Substitutions in a minibinder against a transcriptional regulator

A loop arginine stood out on the target, a transcriptional regulator: it offered a positive charge to an aspartate of the starting design, a 94-residue minibinder. Every structure and binding outcome described here was computed, not measured.

Target sequence: MQETVQKKIISLCGSQSELARRLGKNSQTVSVWFRTQVASTEVLNACRVLDWQVTPHELRPDLYPNLTDGLPQQETAHAHNQP

Starting binder sequence: GPLENVTLLDVMREARKLSIEQLVEILEEIAEQPDDPNAKDMGEIVSAALEDRTSDPEVQALINAFFALFPNPDEDFVFKKESLASLMELIREQ

Structure prediction before any mutation:
Amino acid sequence: MQETVQKKIISLCGSQSELARRLGKNSQTVSVWFRTQVASTEVLNACRVLDWQVTPHELRPDLYPNLTDGLPQQETAHAHNQP
Amino acid sequence: GPLENVTLLDVMREARKLSIEQLVEILEEIAEQPDDPNAKDMGEIVSAALEDRTSDPEVQALINAFFALFPNPDEDFVFKKESLASLMELIREQ
């Protein structure tokens, strides 16, 4: 996970433990994600509990290569954030 | 030596080459020695590798049982180099 994305997540939810709590995951699992990558099966769940303020592209650009990939349909507010 | 330069990404890459059954067997082997100072780190890494590959509730139950052996959750940001090297050896012996 890129450092800029790590800092963005912590700014939004306060801690790795809080992200883990929202997801129903052990905090140690989320700790490993921060050093590597979010598990492929949890990317959309992680975005959802962060109110889509972090996108699937930001978490896993290898799986979601386009800026709007994985975003909910008709989420035009997210499109307004892209120059 | 080569094991002293083992990164987390190296371990995760090699773990992906194993089957889910092989990863479960490694997790169970680590759980047999909970007093090993590397056991918590190694099990955390294997658990994350399993979660990247499967949502099977039986696998999740094994992961949860493993973490119950280490009831002091923390927010460690660094895995010990010894844990990475020891886990790499376990992976490569499969």

That arginine, Arg60, formed a salt bridge with Asp52 in binder helix 3, which also made backbone-mediated hydrogen bonds with target Ser40. Binder Glu44 and Phe67 lay against target Gln28, and binder Leu8 against target Thr36. In a binder loop, Asp76 and Phe79 met target Arg35. Each candidate was compared with the baseline, the best design up to that point. All substitutions were in the binder.

1. The thing to know about Glu51His with Asp76Pro was that the pair left the predicted interaction about the same. In helix 3, Glu51 had grazed target Thr29, Trp33 and Ala39, whereas histidine grazed only Ala39. Proline kept the loop's backbone hydrogen bond to target Arg35 but lost the one to Ser31, while binder Glu44 gained packing against Arg35. These small changes may have cancelled, and the starting design remained the baseline.

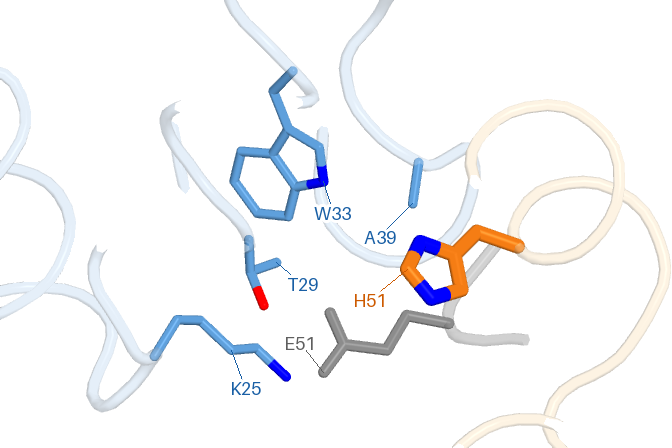
Glu51His, with the old side chain gray, the new one orange, and target Lys25, Thr29, Trp33 and Ala39 blue. Each close-up shows one of several predicted models, with close polar atoms joined by dashes; a bond that most other predictions lack is treated as absent in the text.

2. Introducing Arg16Tyr and Asp52Val decreased the predicted affinity. No reliable complex emerged, so the new contacts were unknown. Arg16, in helix 1, had made no lasting contact with the target. The likelier cause was therefore valine, which has no charge to pair with target Arg60.

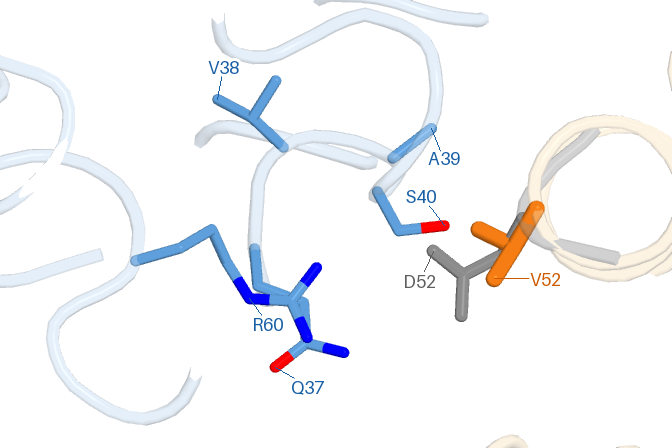
Asp52Val overlaid on the baseline pose, near target Ala39, Ser40 and Arg60.

3. With Asp52Gly, Asp74Glu and Val78Met, the modelled association seemed to deteriorate, and the binder could not be placed with confidence. In its loop, Asp74 had lacked a steady partner and Val78 had only brushed target Arg35. Glycine removed the carboxylate facing target Arg60 and may also have loosened helix 3, although its effect was not isolated.

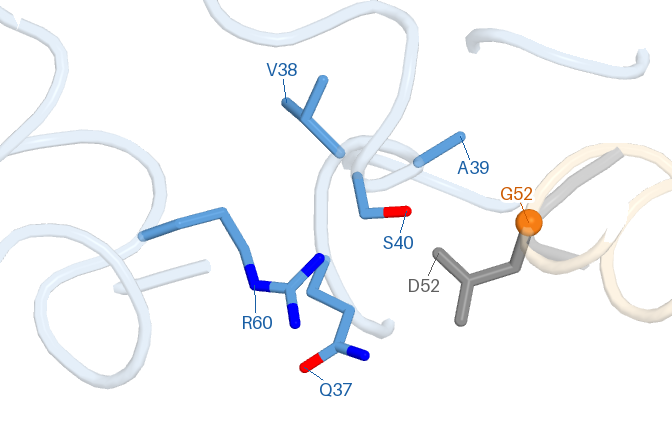
Asp52Gly overlaid on the baseline pose, with target Val38, Ser40 and Arg60.

4. Edited by Glu51Lys, Asp52Val and Phe79Tyr, the binder was predicted to bind far less strongly. Its position became uncertain. Helix 3 lost adjacent acids and gained a positive charge, plausibly a poor match for a surface bearing target Lys25 and Arg60. The effect of adding a hydroxyl to the ring that had rested on target Arg35 could not be separated.

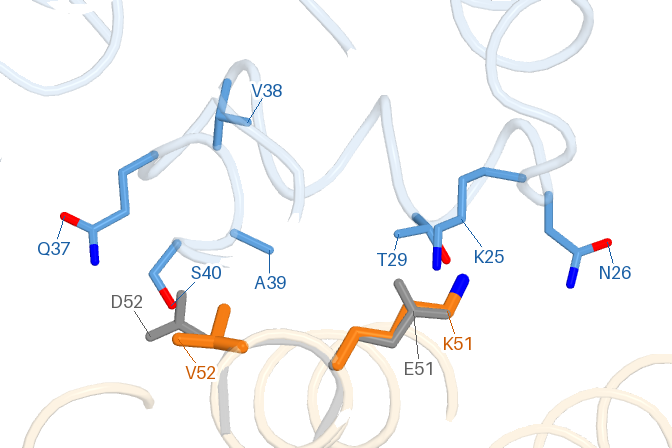
Asp52Val and Glu51Lys laid onto the baseline pose, beside target Lys25, Thr29, Ala39 and Ser40.

5. Asp52Tyr with Asp74Leu greatly weakened the predicted interaction, leaving no trustworthy bound structure. Loop position 74 had held no steady contact, which again pointed to position 52. Tyrosine can form hydrogen bonds, but its bulky, neutral ring could not reproduce the salt bridge to target Arg60.

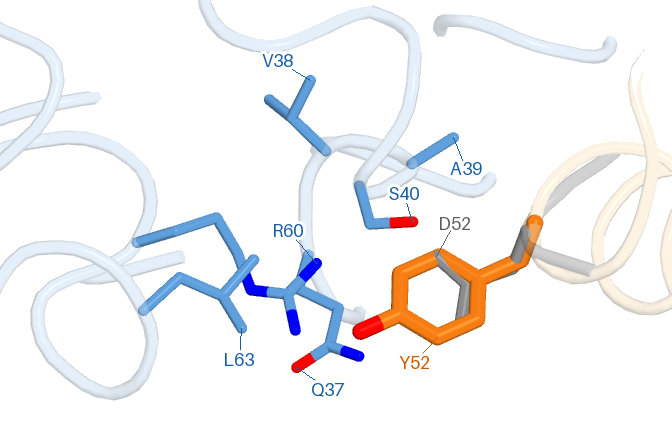
Asp52Tyr laid onto the baseline pose, with target Ser40, Arg60 and Leu63.

6. Introducing Met12Gly, Glu44Thr and Phe67Trp lowered the computed affinity, and the binding mode was unresolved. Glu44 in helix 3 had hydrogen-bonded to target Gln28, and Phe67 in helix 4 had packed against it. A branched threonine and a larger ring may have fitted poorly there. Alternatively, glycine may have destabilized helix 1, where Met12 had no regular target partner.

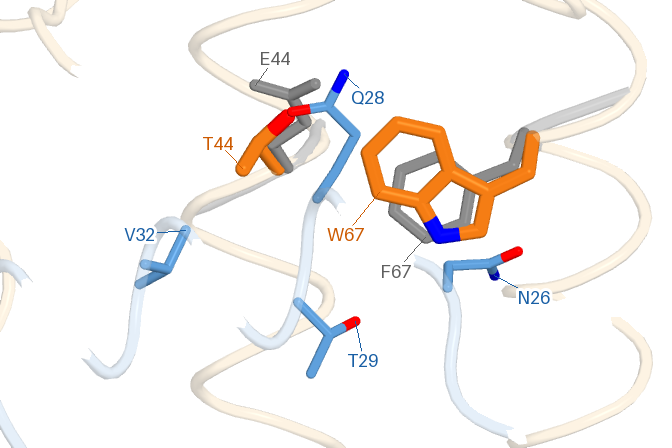
Glu44Thr and Phe67Trp superimposed on the baseline pose, near target Asn26, Gln28, Thr29 and Val32.

7. With Met12Asn and Glu51Gln, the predicted association seemed to worsen, and no dependable pose was found. The old contacts did not explain this, since Met12 had none that persisted and Glu51 only faint ones. Asparagine, polar and a poor helix former, might have disturbed the binder's own fold.

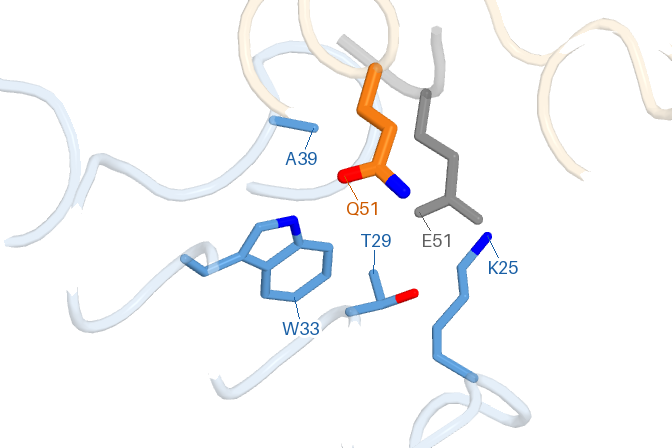
Glu51Gln with target Lys25, Thr29, Trp33 and Ala39.

8. Carrying Lys40Leu, Gln60Phe and Phe77Trp, the binder was expected to bind less strongly. Lys40 in helix 3 had skimmed target Gln28, loop residue Phe77 had skimmed target Gln16 and Arg35, and Gln60 in helix 4 had made no stable contact. Lost polarity or added bulk could have been responsible, but without a credible complex the cause stayed open.

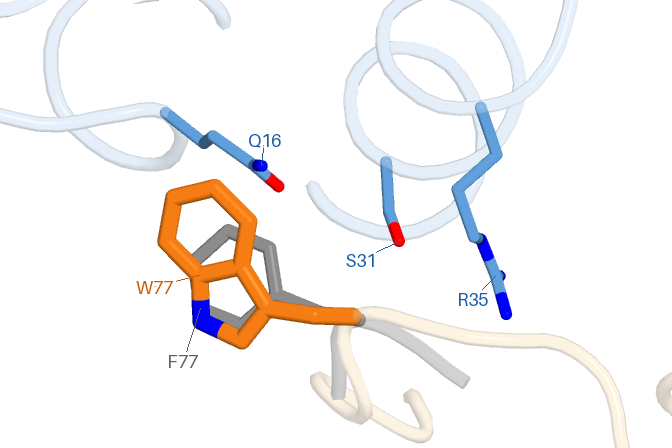
Phe77Trp beside target Gln16, Ser31 and Arg35.

9. Together, Glu44Ala, Glu51His and Asp52Glu greatly strengthened the predicted interaction. Glu52, one methylene longer than aspartate, kept the bonds to target Ser40 and Arg60 and added packing on Ala39 and Ser40. His51 lay against target Lys25 and made a backbone hydrogen bond to Thr41. Ala44 gave up the hydrogen bond to target Gln28 but stayed against it. Elsewhere, binder Gln60 bonded to target Lys25, and binder Phe77 settled on target Gln28 and Ser31. Helix 3 apparently seated better. His51 had brought no gain in candidate 1, so the benefit probably required at least one of its companions. All three were carried forward as the new baseline.

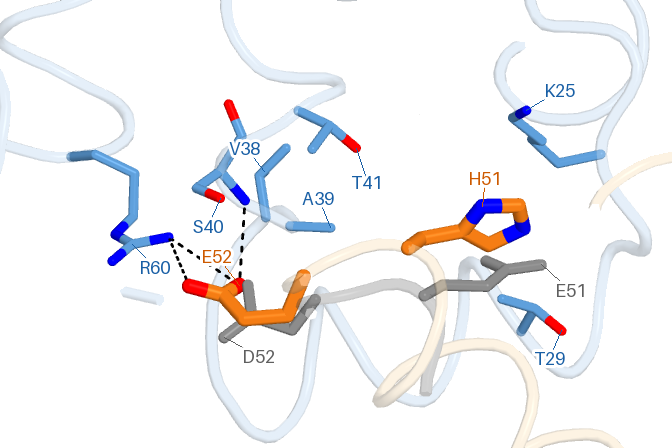
Asp52Glu and Glu51His among target Lys25, Ala39, Ser40, Thr41 and Arg60.

10. Introducing Leu8Met and Thr54Asn sharply decreased the predicted affinity. Leu8 in helix 1 had covered target Val32, Arg35 and Thr36, and methionine lost Val32. Loop residue 54 also lost its light touch on target Thr41. Branched leucine may have filled its patch better than the more flexible methionine.

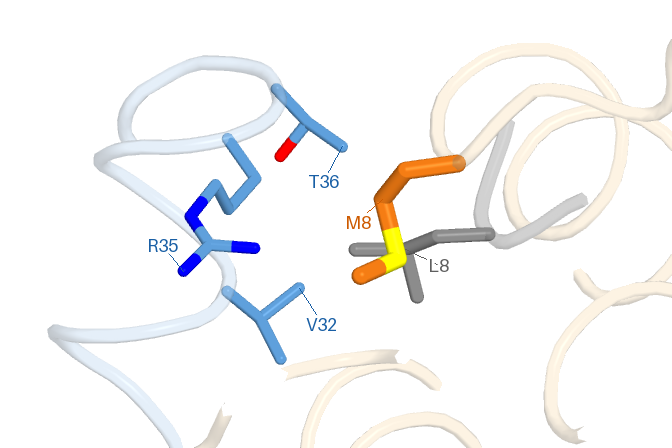
Leu8Met with target Val32, Arg35 and Thr36.

11. With Lys40Tyr and Asp74Tyr, the modelled association seemed to deteriorate severely. Tyr40 hydrogen-bonded to target Asn26 and leaned on Gln28, both of which lysine had only grazed. Tyr74 kept a faint contact with target Gln28 and lost one with Ser27. The contacts did not explain the decline, a reminder that a new hydrogen bond need not improve a design.

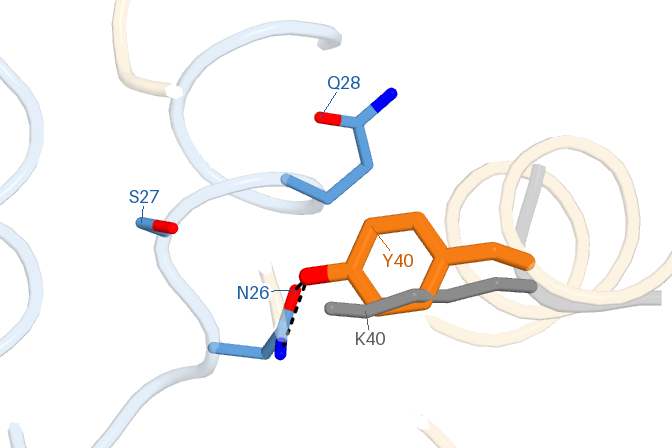
Lys40Tyr near target Asn26, Ser27 and Gln28.

12. Edited by Lys40Asn, Glu52Gln and Phe79Leu, the binder was predicted to bind much less strongly, and it had no well-defined placement. Glutamine resembles glutamate in shape but lacks the charge that paired with target Arg60. That fitted a need for an acid, although removing the Phe79 ring from target Ser31, Val32 and Arg35, or shortening Lys40, could have contributed.

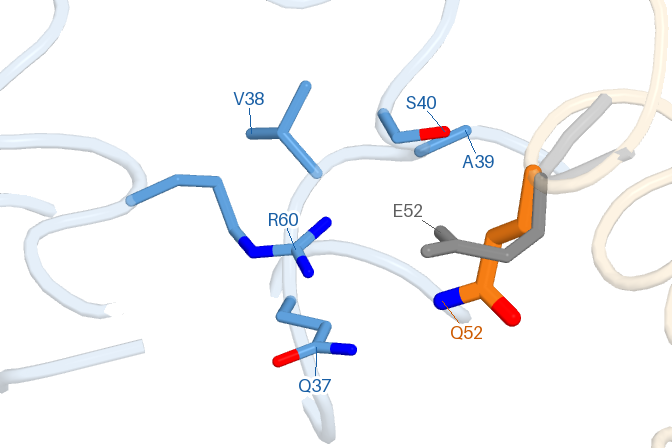
Glu52Gln overlaid on the baseline pose, beside target Ala39, Ser40 and Arg60.

13. Ala44Ser, Ile45Val and His51Asp, all in helix 3, left the predicted strength of the interaction about where it was. The pose shifted, however. Asp51 hydrogen-bonded with target Lys25, Asn26 and Thr29, while binder positions 44 and 45 disengaged. Binder Glu52 exchanged its contacts with target Ser40 for a hydrogen bond to Trp33, and binder Leu9 and Ala48 met target Gln37 and Thr29, respectively. Gains apparently balanced losses, and the baseline was kept.

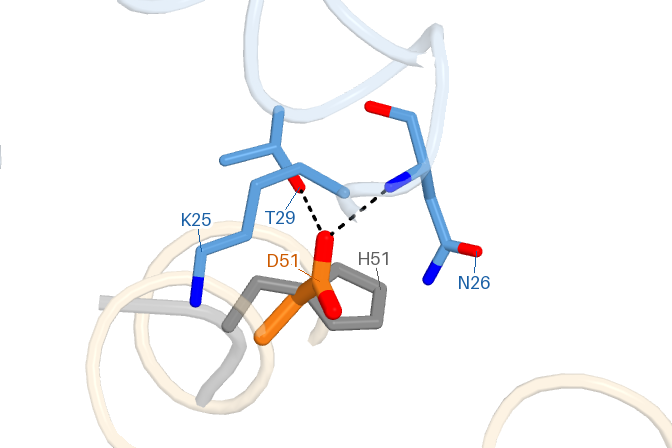
His51Asp with the old binder laid onto the new pose, near target Lys25, Asn26 and Thr29.

14. Introducing Leu8Asp, Glu52Asp and Phe77Tyr greatly reduced the computed affinity. Asp8 gained a salt bridge to target Arg35 but lost the nonpolar contact with Val32. Asp52 retained its polar bonds without packing against target Ser40. Tyr77 held on to target Gln28 but lost Ser27, Ser31 and the backbone hydrogen bond to Arg35. The new charge pair seemingly could not repay these scattered losses.

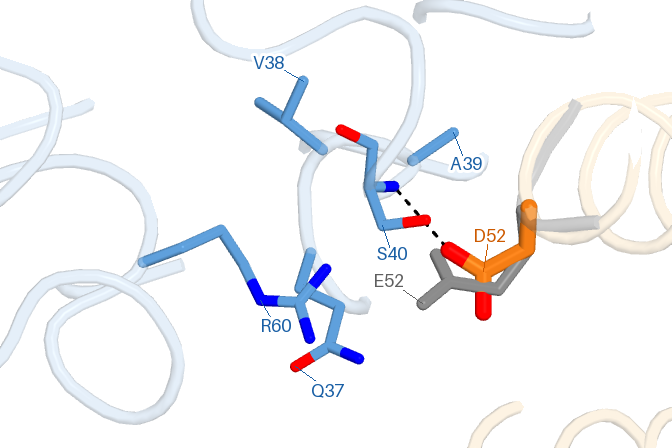
Glu52Asp with target Val38, Ala39, Ser40 and Arg60.

15. With Asp76Pro and Phe79Ile, the predicted association seemed to improve. Neither residue at loop position 76 steadily touched the target in this background. Ile79 only brushed target Val32 and Arg35, where phenylalanine had packed, while binder His51 gained contact with target Trp33. Proline may have stiffened the loop, or the smaller isoleucine may have let the binder settle, but the contacts did not decide between these readings. Both substitutions entered the baseline.

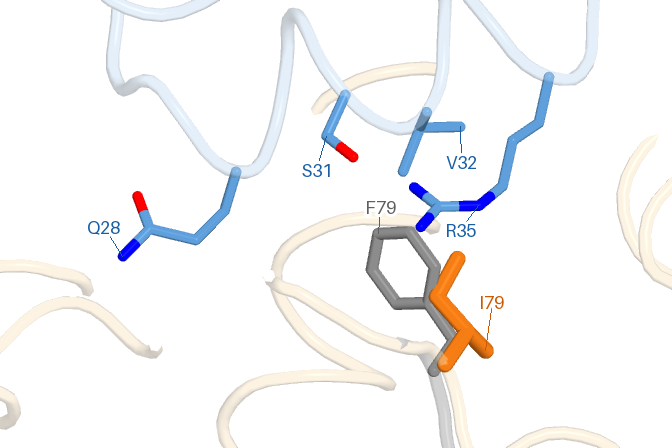
Phe79Ile beside target Gln28, Ser31, Val32 and Arg35.

16. Given Leu8Val, Ser55Ala and Phe67Tyr, the binder was expected to bind far less strongly. The shorter Val8 reached target Thr36 but no longer Arg35. Loop residue Ala55 rested on target Thr41, and Tyr67 kept the ring's contacts with target Asn26 and Gln28. Binder Ser47 lost its hydrogen bond and packing with target Thr29, and binder His51 left target Trp33, suggesting a disturbance that spread to helix 3.

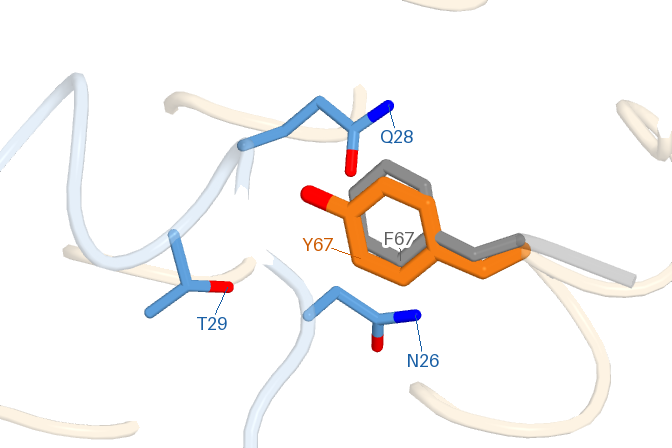
Phe67Tyr with target Asn26, Gln28 and Thr29.

17. The combination of Ile20Val, Asn38His and Ile79Glu left the predicted interaction essentially as strong. Positions 20 and 38, in helices 2 and 3, had no steady target contact before or after. Glu79 formed a salt bridge with target Arg35, and the binder loop gained hydrogen bonds to target Ser27, Gln28 and Ser31. Perhaps offsetting this, binder Phe77 lost its packing on Gln28 and its backbone bond to Arg35. The baseline stood.

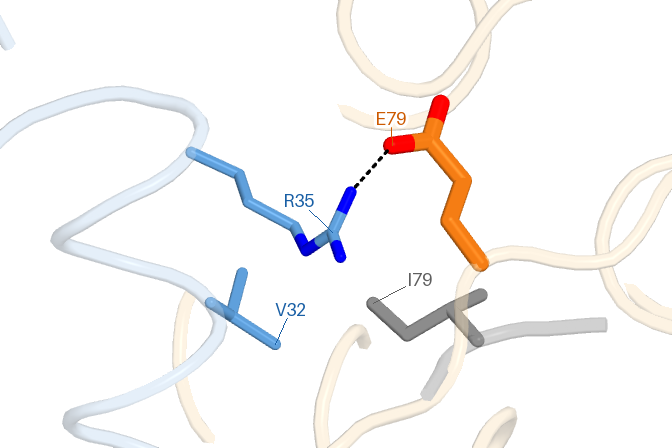
Ile79Glu near target Val32 and Arg35.

18. Introducing Leu9His, Phe77Thr and Ile79Met decreased the predicted affinity steeply, and no convincing complex remained. Leu9 in helix 1 had rested on target Thr36, and Phe77 on target Gln28 and Ser31, with a backbone bond to Arg35. More polar residues probably served these patches poorly, and threonine could not cover a ring's area. The lightly engaged position 79 seemed a less likely cause.

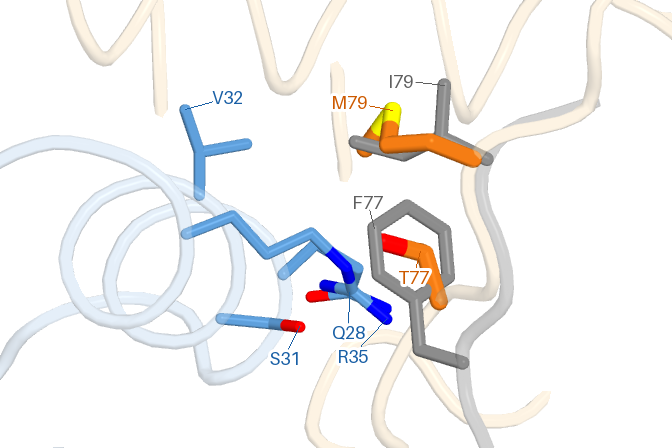
Phe77Thr and Ile79Met overlaid on the baseline pose, with target Gln28, Ser31, Val32 and Arg35.

The best design overall was candidate 15, which carried Glu44Ala, Glu51His, Asp52Glu, Asp76Pro and Phe79Ile. Its interface was modelled with confidence, and it was predicted to bind far better than the start.

Final binder sequence: GPLENVTLLDVMREARKLSIEQLVEILEEIAEQPDDPNAKDMGAIVSAALHERTSDPEVQALINAFFALFPNPDEPFVIKKESLASLMELIREQ

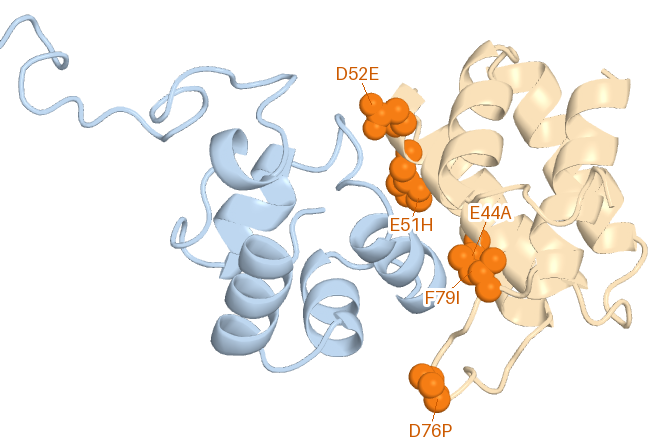
The whole final complex, with the target pale blue, the binder pale orange and the side chains that differ from the start as orange spheres.

For this target, the predictions favored an acid at binder position 52, with glutamate in the best design pairing with target Arg60 and bonding to Ser40. Along the same helix, the favored arrangement put small alanines at 44 and 48 against target Gln28 and Val32, a hydrogen-bonding Ser47 at target Thr29, and His51 against target Lys25 and Trp33. Binder Gln60 supplied a polar partner for Lys25. Nonpolar packing came from binder Leu8 and Leu9 around target Thr36, and from the rings of binder Phe67 and Phe77, which joined Lys40 around target Gln28. Binder positions 51 and 79 were more permissive, each accepting an acid alongside other substitutions.

The predictions disfavored every candidate with a neutral residue at 52, and every one that replaced Leu8, Leu9, Met12, Lys40, Phe67 or Phe77. Because substitutions always came in groups, these preferences remained inferences. Overall, the models favored preserving the acidic anchor and the packing around it over trading them for an extra salt bridge or hydrogen bond.